# Antibody Fv design against an Acidithiobacillus ACT domain-containing protein

The target is an ACT domain-containing protein from Acidithiobacillus.

Target sequence: MDSLDCDALPEQIITLIVRDEPGTLFLISSVFSNRGISMRSIHLHEEPVLRHGLSCTRLVIRFFGEDGRKKIISRLLSRLDCVIESSVSG

Starting Fv, numbered sequentially along each chain: VH: QVQLEQSGAEVKKPGSSVKVSCKASGPNAIPLYQSWVRQAPGQGLEWMGRIAPSYGIANYAQKFQGRVTFTADKSTATSYMELRSLKSEDTAVYYCARDVLSPGEVDKIVWGLGTTVTVSS VL: DIVMTQSPLSLPVIPGEPASISCRSSQSLLNSNGTNKLDWYLQKPGQSPQLLIYLAEYRQSGVPDRFSGSGSGTDFTLTISRVEAEDVGVYYCLQYLQHPSKTFGGGTKLEIK

Computed backbone of the complex, before any changes:
């Protein structure tokens, strides 16, 4: 029996600045759900952020996946009207 | 594939209102946003605003603020655009367009065929 | 308040030759993550608009390889490497940097000589 283990998928982190409006979390989570990706955690920062006069919230999302999946998810999230900024950290 | 069916052409008098419907049909696709876009005869495209159909949350272009209302009825998969205090300058084709998520694809944008609204005295 | 300016207004072409359409914005469309919030649309005669290019450079699914988008900041170009008869219509750029506001350019009519 080979001693090879299945590799664990790396943990990915996406940070967003999003509009503070009803349904924002549903739309964002739908991007992940549609791609079959379970979010490990979602953290909303309590301190509001202003962008172009809009009340916004910082959102940190963690999920398991390859870097390619992170790029695709980040690109899809960037098309949402509720997503003002996105950054990738790893 | 998701398809958008819009209501029929309308002829209106100045000062009245019009309500255009946009009904979605087709396979499982999660709607993200739906825009309303108009095009006056011989002119370019003009963005009027958007609605998030799942929640009925709308934002309007400044030009239309106070004159237009977007609504959505999830039970019938139908959205509506109501434009009030019509003027001759509102004569245009009105399009709905949905940004949807489809399994296995990058997002899609689906357009209705347009609804002609004519405002004449 | 972002103004979008397209040129030329009309673009007659010979089939098989390249075509290039320009779009300029009054403000940079470059987002903090390095993407440009600009799409390109084609409206063929008698049809609804269709998305060609999103985020300035990415082809939408089903769009032929002869279409490409380039540029960054305030200056953007749509290029058709070899124009075909089916490419006739009006091309629009669309900015969406300042959510929820969006603005179309004035359009560029591509027509066969």
């Amino acid at each position: 029996m080979d001693s090879l283990d299945c590799d664990a998928l790396p943990e990915q982190i996406i940070t967003l600045i999003v509009r503070d409006e009803p349904g924002t979390l549903f739309l964002i989570s739908s991007v992940f759900s549609n791609r079959g990706i379970s979010m490990r955690s979602i953290h909303l920062h309590e301190e509001p952020v202003l962008r172009h006069g809009l009340s916004c919230t910082r959102l940190v999302i963690r999920f398991f996946g390859e870097d390619g999946r992170k790029k695709i998810i980040s690109r899809l999230l960037s098309r949402l009207d509720c997503v003002i900024e996105s950054s990738v950290s790893g | 594939q998701v398809q958008l069916e819009q209501s029929g052409a309308e002829v209106k008098k100045p000062g009245s209102s019009v309500k255009v419907s946009c009904k979605a049909s087709g396979p499982n696709a999660i709607p993200l946003y739906q825009s309303w876009v108009r095009q006056a005869p011989g002119q370019g495209l003009e963005w009027m605003g958007r609605i998030a159909p799942s929640y009925g949350i709308a934002n309007y272009a400044q030009k239309f603020q106070g004159r237009v209302t977007f609504t959505a009825d999830k039970s019938t998969a139908t959205s509506y655009m109501e434009l009030r205090s019509l003027k001759s300058e509102d004569t245009a084709v009105y399009y709905c367009a949905r940004d949807v998520l489809s399994p296995g694809e990058v997002d899609k944008i689906v357009w209705g065929l347009g609804t002609t609204v004519t405002v004449s005295s | 308040d972002i103004v979008m300016t397209q040129s030329p207004l009309s673009l007659p072409v010979i089939p098989g030759e390249p075509a290039s359409i320009s779009c300029r914005s009054s403000q940079s469309l470059l987002n903090s993550n390095g993407t440009n919030k600009l799409d390109w649309y084609l409206q063929k005669p008698g049809q609804s608009p269709q998305l060609l290019i999103y985020l300035a450079e990415y082809r939408q699914s089903g769009v032929p390889d002869r279409f490409s988008g380039s540029g960054s900041g305030t200056d953007f170009t749509l290029t058709i490497s070899r124009v075909e008869a089916e490419d006739v219509g009006v091309y629009y750029c669309l900015q969406y940097l300042q959510h929820p506001s969006k603005t179309f350019g004035g359009g560029t009519k591509l027509e066969i000589k």

All structures and outcomes here are computed rather than measured, so every statement about binding is a prediction from a modelled interface.

## Design 1

VL H99Y, in CDR-L3, makes the modelled interaction stronger. The histidine hydrogen-bonds to target D81 and rests against D81 and I84. Tyrosine gives up that bonding but keeps the packing, extends it to target R19 and L54, and hydrogen-bonds to target E21. A close approach between the like charges of VH R50 and target R19 also disappears. The longer, hydroxyl-tipped ring probably spans this mixed polar and nonpolar patch better. This design becomes the reference.

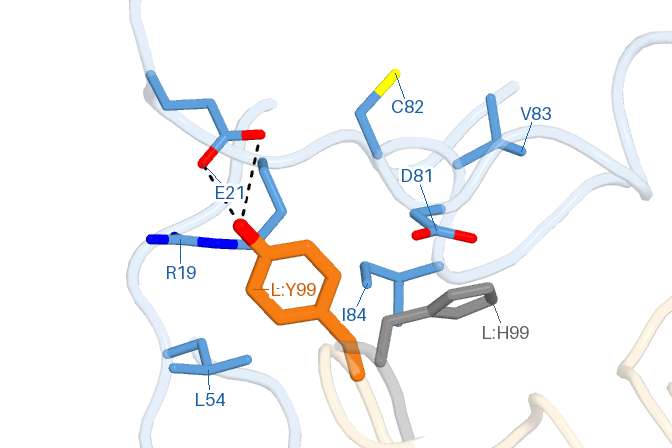
VL H99Y near target R19, E21, L54, D81 and I84, with the old side chain gray, the new one orange and target residues blue. These views use one predicted model apiece and draw its polar contacts as dashes; the description keeps to bonds found in a majority of the models.

## Design 2

With VH Y55T + VL K37H + VL Y99N, the modelled interaction gets weaker. In CDR-H2, threonine only grazes target P22 and G23, where tyrosine lay against G23 and F26. In CDR-L1, histidine loses the lysine's hydrogen bond to the target V83 backbone. VL N99 retains only the packing against target D81. Each substitution removes contacts, so the loss cannot be assigned to any one. The reference stays.

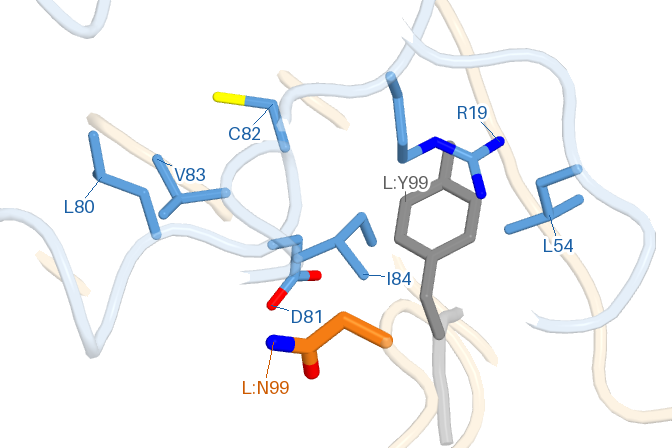
VL Y99N beside target R19, L54, D81 and I84.

## Design 3

VL Y96F, in CDR-L3, leaves the modelled interaction much weaker. The tyrosine only brushes target S78, yet without its hydroxyl the Fv has no reliable placement on the target. So light a contact does not explain the loss, though the hydroxyl may help organize the surrounding loops. Tyrosine is retained.

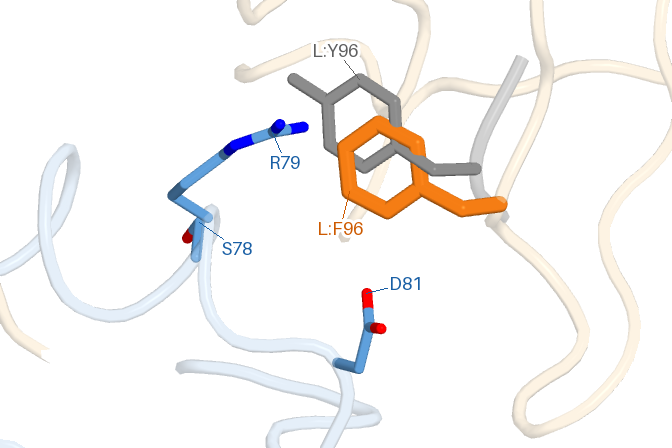
VL Y96F near target S78, R79 and D81.

## Design 4

The modelled interaction is about the same after VH L32F, in CDR-H1. Leucine sits against target L80, whereas phenylalanine meets G23 and L27. Next door, VH I30 loses target S30, and VH Y33 loses both its L80 contact and its hydrogen bond to the C82 backbone. The larger ring appears to trade contacts without a net gain, and the reference is unchanged.

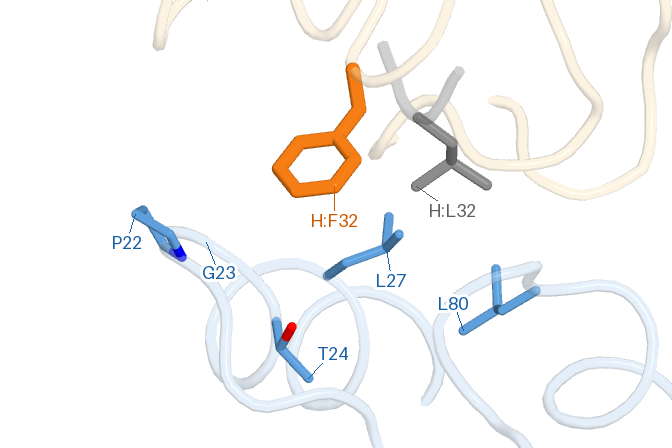
VH L32F with target G23, L27 and L80.

## Design 5

VH G104E, in CDR-H3, leaves the modelled interaction essentially level. Neither glycine nor glutamate makes lasting contact with the target, so the added charge apparently finds no partner. The substitution is not carried forward.

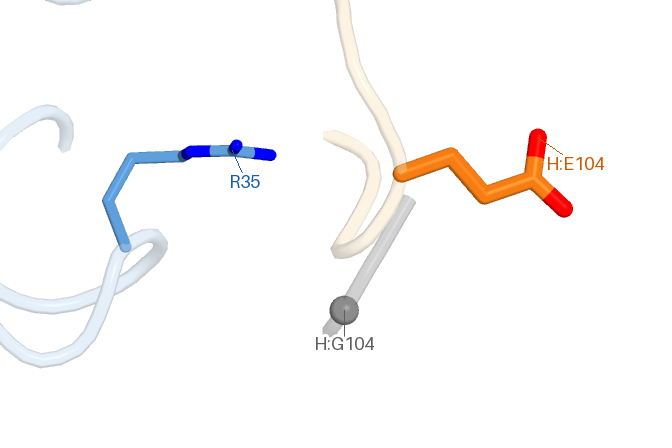
VH G104E near target R35, with the old binder laid onto the new pose.

## Design 6

After VH Y55R, the modelled interaction is far weaker. The tyrosine ring covers target G23 and F26, and with arginine no dependable pose emerges. A flexible, charged side chain is plausibly a poor match for this largely nonpolar surface, although there are no new contacts from which to confirm that. The reference stands.

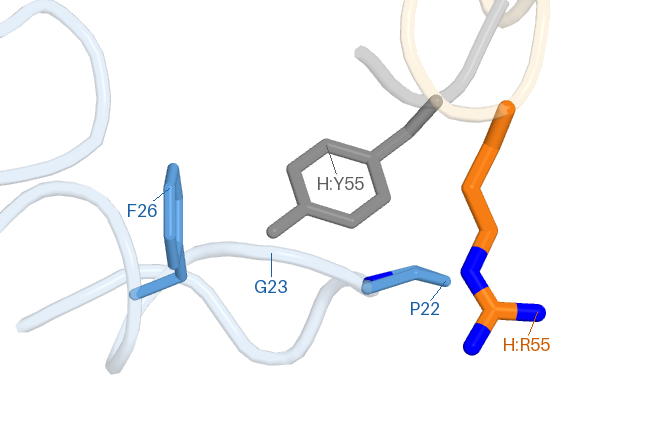
VH Y55R near target P22, G23 and F26, with the variant laid onto the earlier design's pose.

## Design 7

VH Y55H brings no appreciable change in the modelled interaction. Histidine keeps the contact with target G23 but loses F26, which the neighbouring VH S54 picks up. Set beside the arginine result, this suggests that a flat ring suits the position and need not be tyrosine. The reference keeps Y55.

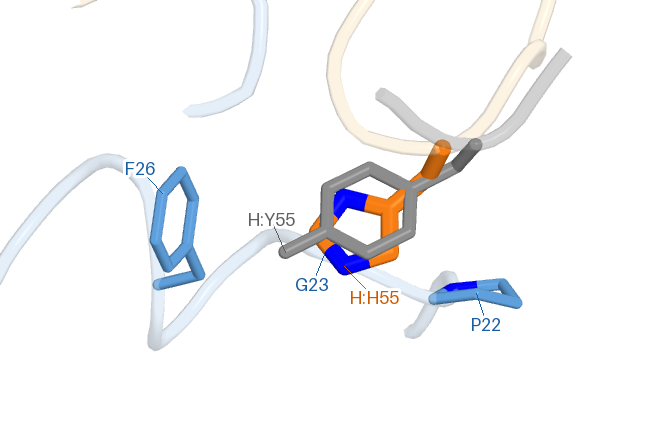
VH Y55H against target P22, G23 and F26.

## Design 8

With VL N31L, in CDR-L1, the modelled interaction holds steady. Asparagine skims target I84, E85 and S86, and leucine just as lightly skims S78 and I84. Across the interface, VH Y33 gains a hydrogen bond to target E21 but loses its L80 and C82 contacts. Neither side chain at VL 31 seems to contribute much in this setting, and the reference stays.

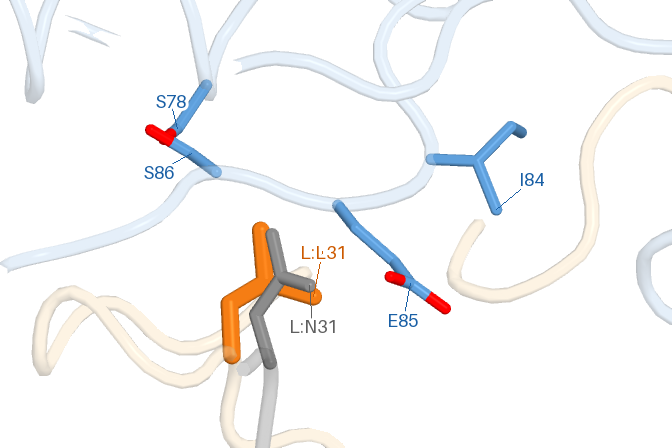
VL N31L near target S78, I84, E85 and S86.

## Design 9

VH Y33L + VH I57V + VL Q60E makes the modelled interaction weaker. In CDR-H1, tyrosine contacts target L27, L80 and D81 and hydrogen-bonds to the C82 backbone, while leucine reaches only L27. VH V57 still meets target P22, and VL 60 remains at the fringe of target R79. Loss of the tyrosine's ring and hydroxyl is the likeliest cause, but it is not tested alone. None of these substitutions is kept.

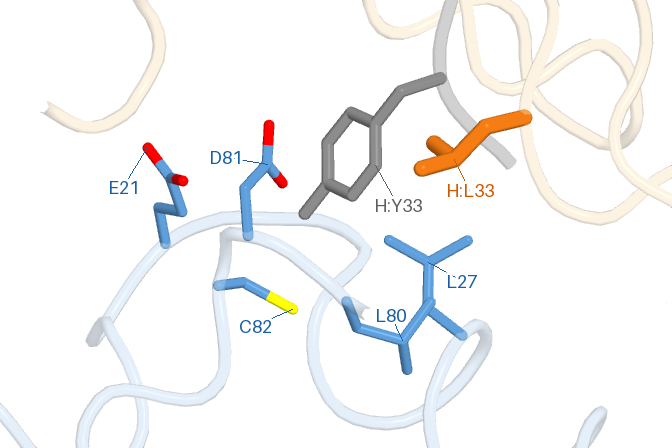
VH Y33L with target E21, L27, L80, D81 and C82.

## Design 10

The modelled interaction gets weaker with VL S32R, in CDR-L1. Serine lies against target E85 and hydrogen-bonds to the backbone of S86, on a strand. The arginine variant yields no trustworthy pose. A small polar residue probably fits this close approach to the backbone better than a long charged one, even with a glutamate nearby. Serine stays.

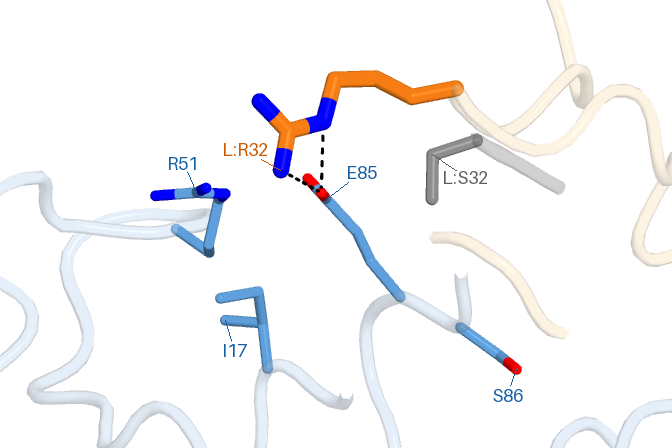
VL S32R near target I17, R51, E85 and S86.

## Design 11

VH S102G + VH D107Y + VL N31L produces a stronger modelled interaction. In CDR-H3, glycine preserves the backbone hydrogen bond to target N34. Aspartate at VH 107 touches target L76, whereas tyrosine lies against R79 and hydrogen-bonds to its backbone. VL L31 now settles onto target S78. Elsewhere, VL N33 bonds to target S74 and VL K37 to the L80 backbone, while the salt bridge from VH D99 to target R79 is lost.

An aromatic ring along the arginine is a plausible source of the gain. N31L was neutral alone, but it may act differently here, and neither VH substitution is isolated. All three enter the new reference.

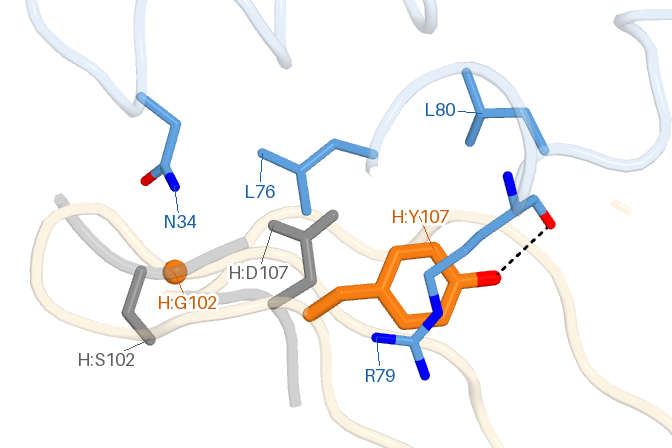
VH D107Y and VH S102G with target N34, L76, R79 and L80.

## Design 12

VL Y99R weakens the modelled interaction. Arginine keeps only the contact with target L54, losing the tyrosine's packing against R19, D81 and I84 and its hydrogen bond to E21. It forms no salt bridge with either acidic residue, and the return of the VH D99 salt bridge to target R79 does not compensate. Ring shape seems to matter more here than positive charge. The reference is unchanged.

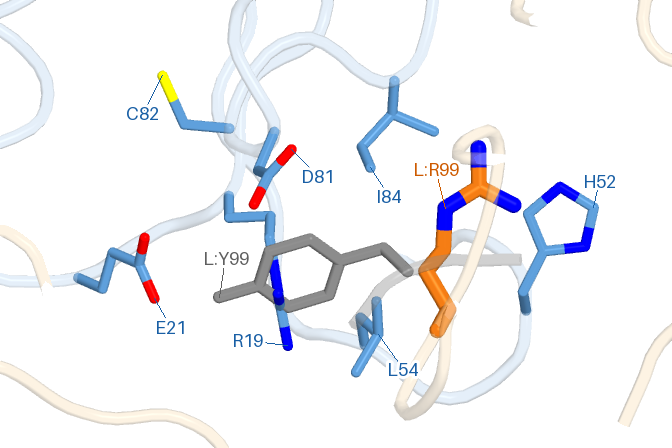
VL Y99R among target R19, E21, L54, D81 and I84.

## Design 13

Little changes in the modelled interaction with VL Y58N, in CDR-L2. Tyrosine rests on target R75, which asparagine scarcely reaches. Meanwhile VH E105 gains a salt bridge to target R35, and the VH G104 backbone bonds to target N34. Either the R75 contact matters little or these gains offset its loss. The reference retains tyrosine.

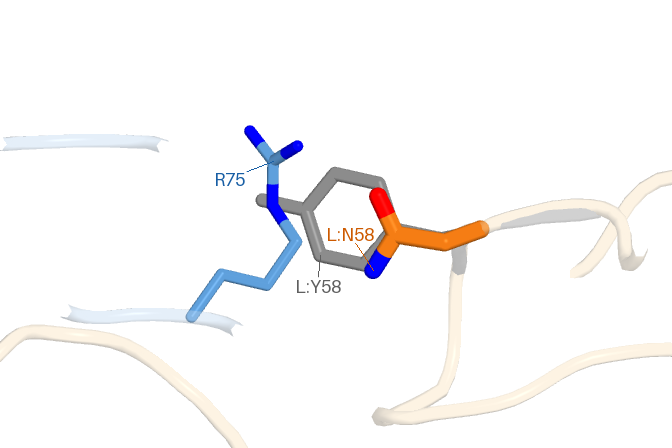
VL Y58N beside target R75.

## Design 14

VL Y99H, which restores the starting residue, gives a weaker modelled interaction. Histidine now contacts and hydrogen-bonds to target R19, but lacks the tyrosine's contacts with E21, L54, D81 and I84. VH R50 again comes close to the like charge of target R19. Tyrosine thus outperforms histidine in two backgrounds, probably through its greater reach, and remains in the reference.

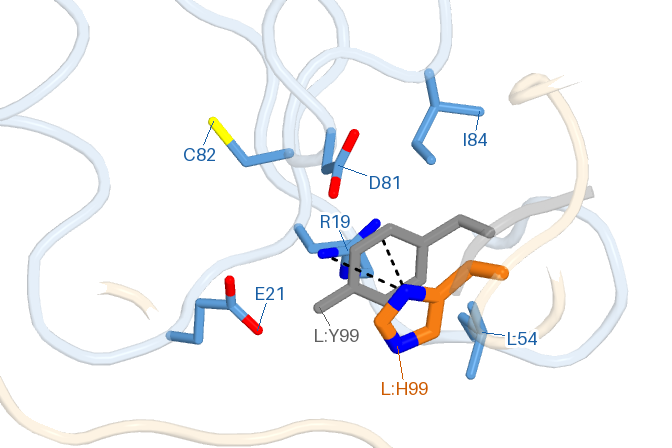
VL Y99H among target R19, E21, L54, D81 and I84.

## Design 15

The modelled interaction gets stronger with VL T35D, in CDR-L1. Threonine makes only glancing contact with target S78, while aspartate sits against it and forms a hydrogen bond. A carboxylate is a good acceptor for a serine hydroxyl. It may also suit a helix that carries R75 and R79, although no salt bridge from it appears. This design becomes the reference.

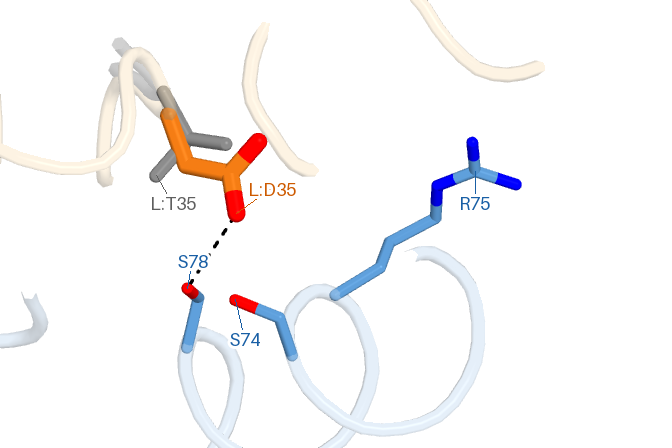
VL T35D beside target S74, R75 and S78.

## Design 16

VL L97Y, in CDR-L3, strengthens the modelled interaction. Leucine has no persistent target contact, and tyrosine just reaches the edge of target H52, in a loop. That faint contact does not clearly account for the gain, and an effect on the shape of CDR-L3 is only a possibility. The substitution is carried forward.

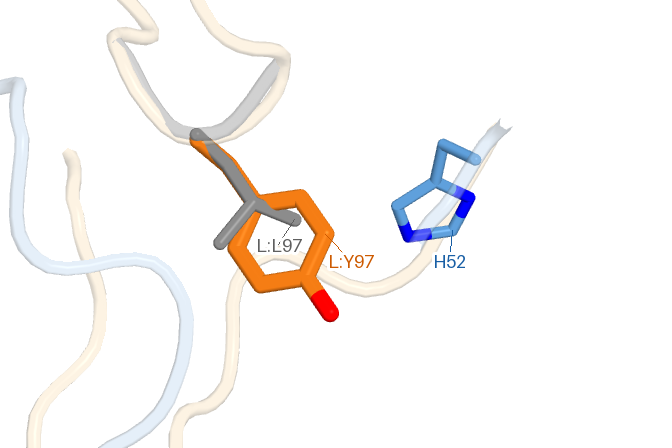
VL L97Y near target H52.

## Best design

Design 16 is the best overall, carrying VH S102G + D107Y and VL N31L + T35D + L97Y + H99Y. Its modelled interaction is much stronger than that of the starting Fv, and its interface is predicted with confidence.

Final sequence: VH: QVQLEQSGAEVKKPGSSVKVSCKASGPNAIPLYQSWVRQAPGQGLEWMGRIAPSYGIANYAQKFQGRVTFTADKSTATSYMELRSLKSEDTAVYYCARDVLGPGEVYKIVWGLGTTVTVSS VL: DIVMTQSPLSLPVIPGEPASISCRSSQSLLLSNGDNKLDWYLQKPGQSPQLLIYLAEYRQSGVPDRFSGSGSGTDFTLTISRVEAEDVGVYYCLQYYQYPSKTFGGGTKLEIK

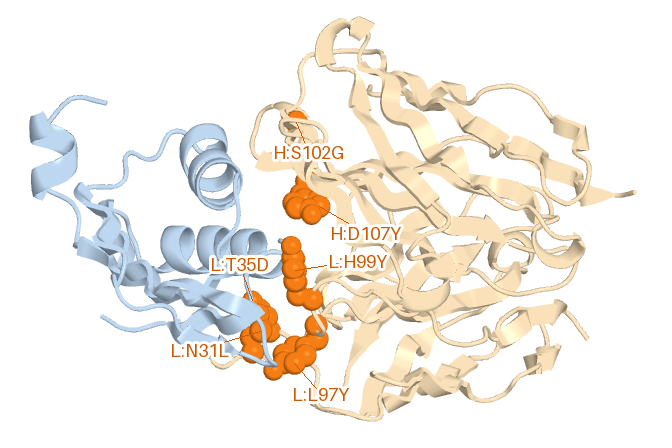
The whole final complex, with the target pale blue, the binder pale orange and side chains that differ from the start as orange spheres.

## What the target wants from a binder

Around the target's E21 and D81 loops, the predictions favor tyrosines that both pack and hydrogen-bond. VL Y99 is the best supported, spanning target R19, L54, D81, C82 and I84 while bonding to E21. VH Y33 covers target L27, L80 and D81 and bonds to the loop backbone. Basic residues complete this patch, with VH R50 pairing with target E21 and D81, and VL K102 with D81.

Along the target helix from S74 to R79, the favored design sets VH Y107, VL Y54, VL L55 and VL Y96 against R79, and VL D35 as a hydrogen-bond acceptor at S78. Small polar residues at VL 32 and 33 engage the target strand at S86. On the other helix, VH I30, L32 and L101 supply nonpolar contact from target F26 to N34, and a ring at VH 55 suits target G23 and F26. Tyrosine is also preferred at VL 97, for reasons the contacts leave unclear.

The predictions disfavor arginine at VH 55, VL 32 and VL 99, histidine at VL 99, and removal of the VL Y96 hydroxyl. Replacing VH Y33 with leucine also looks risky, though that evidence comes only from a combined design.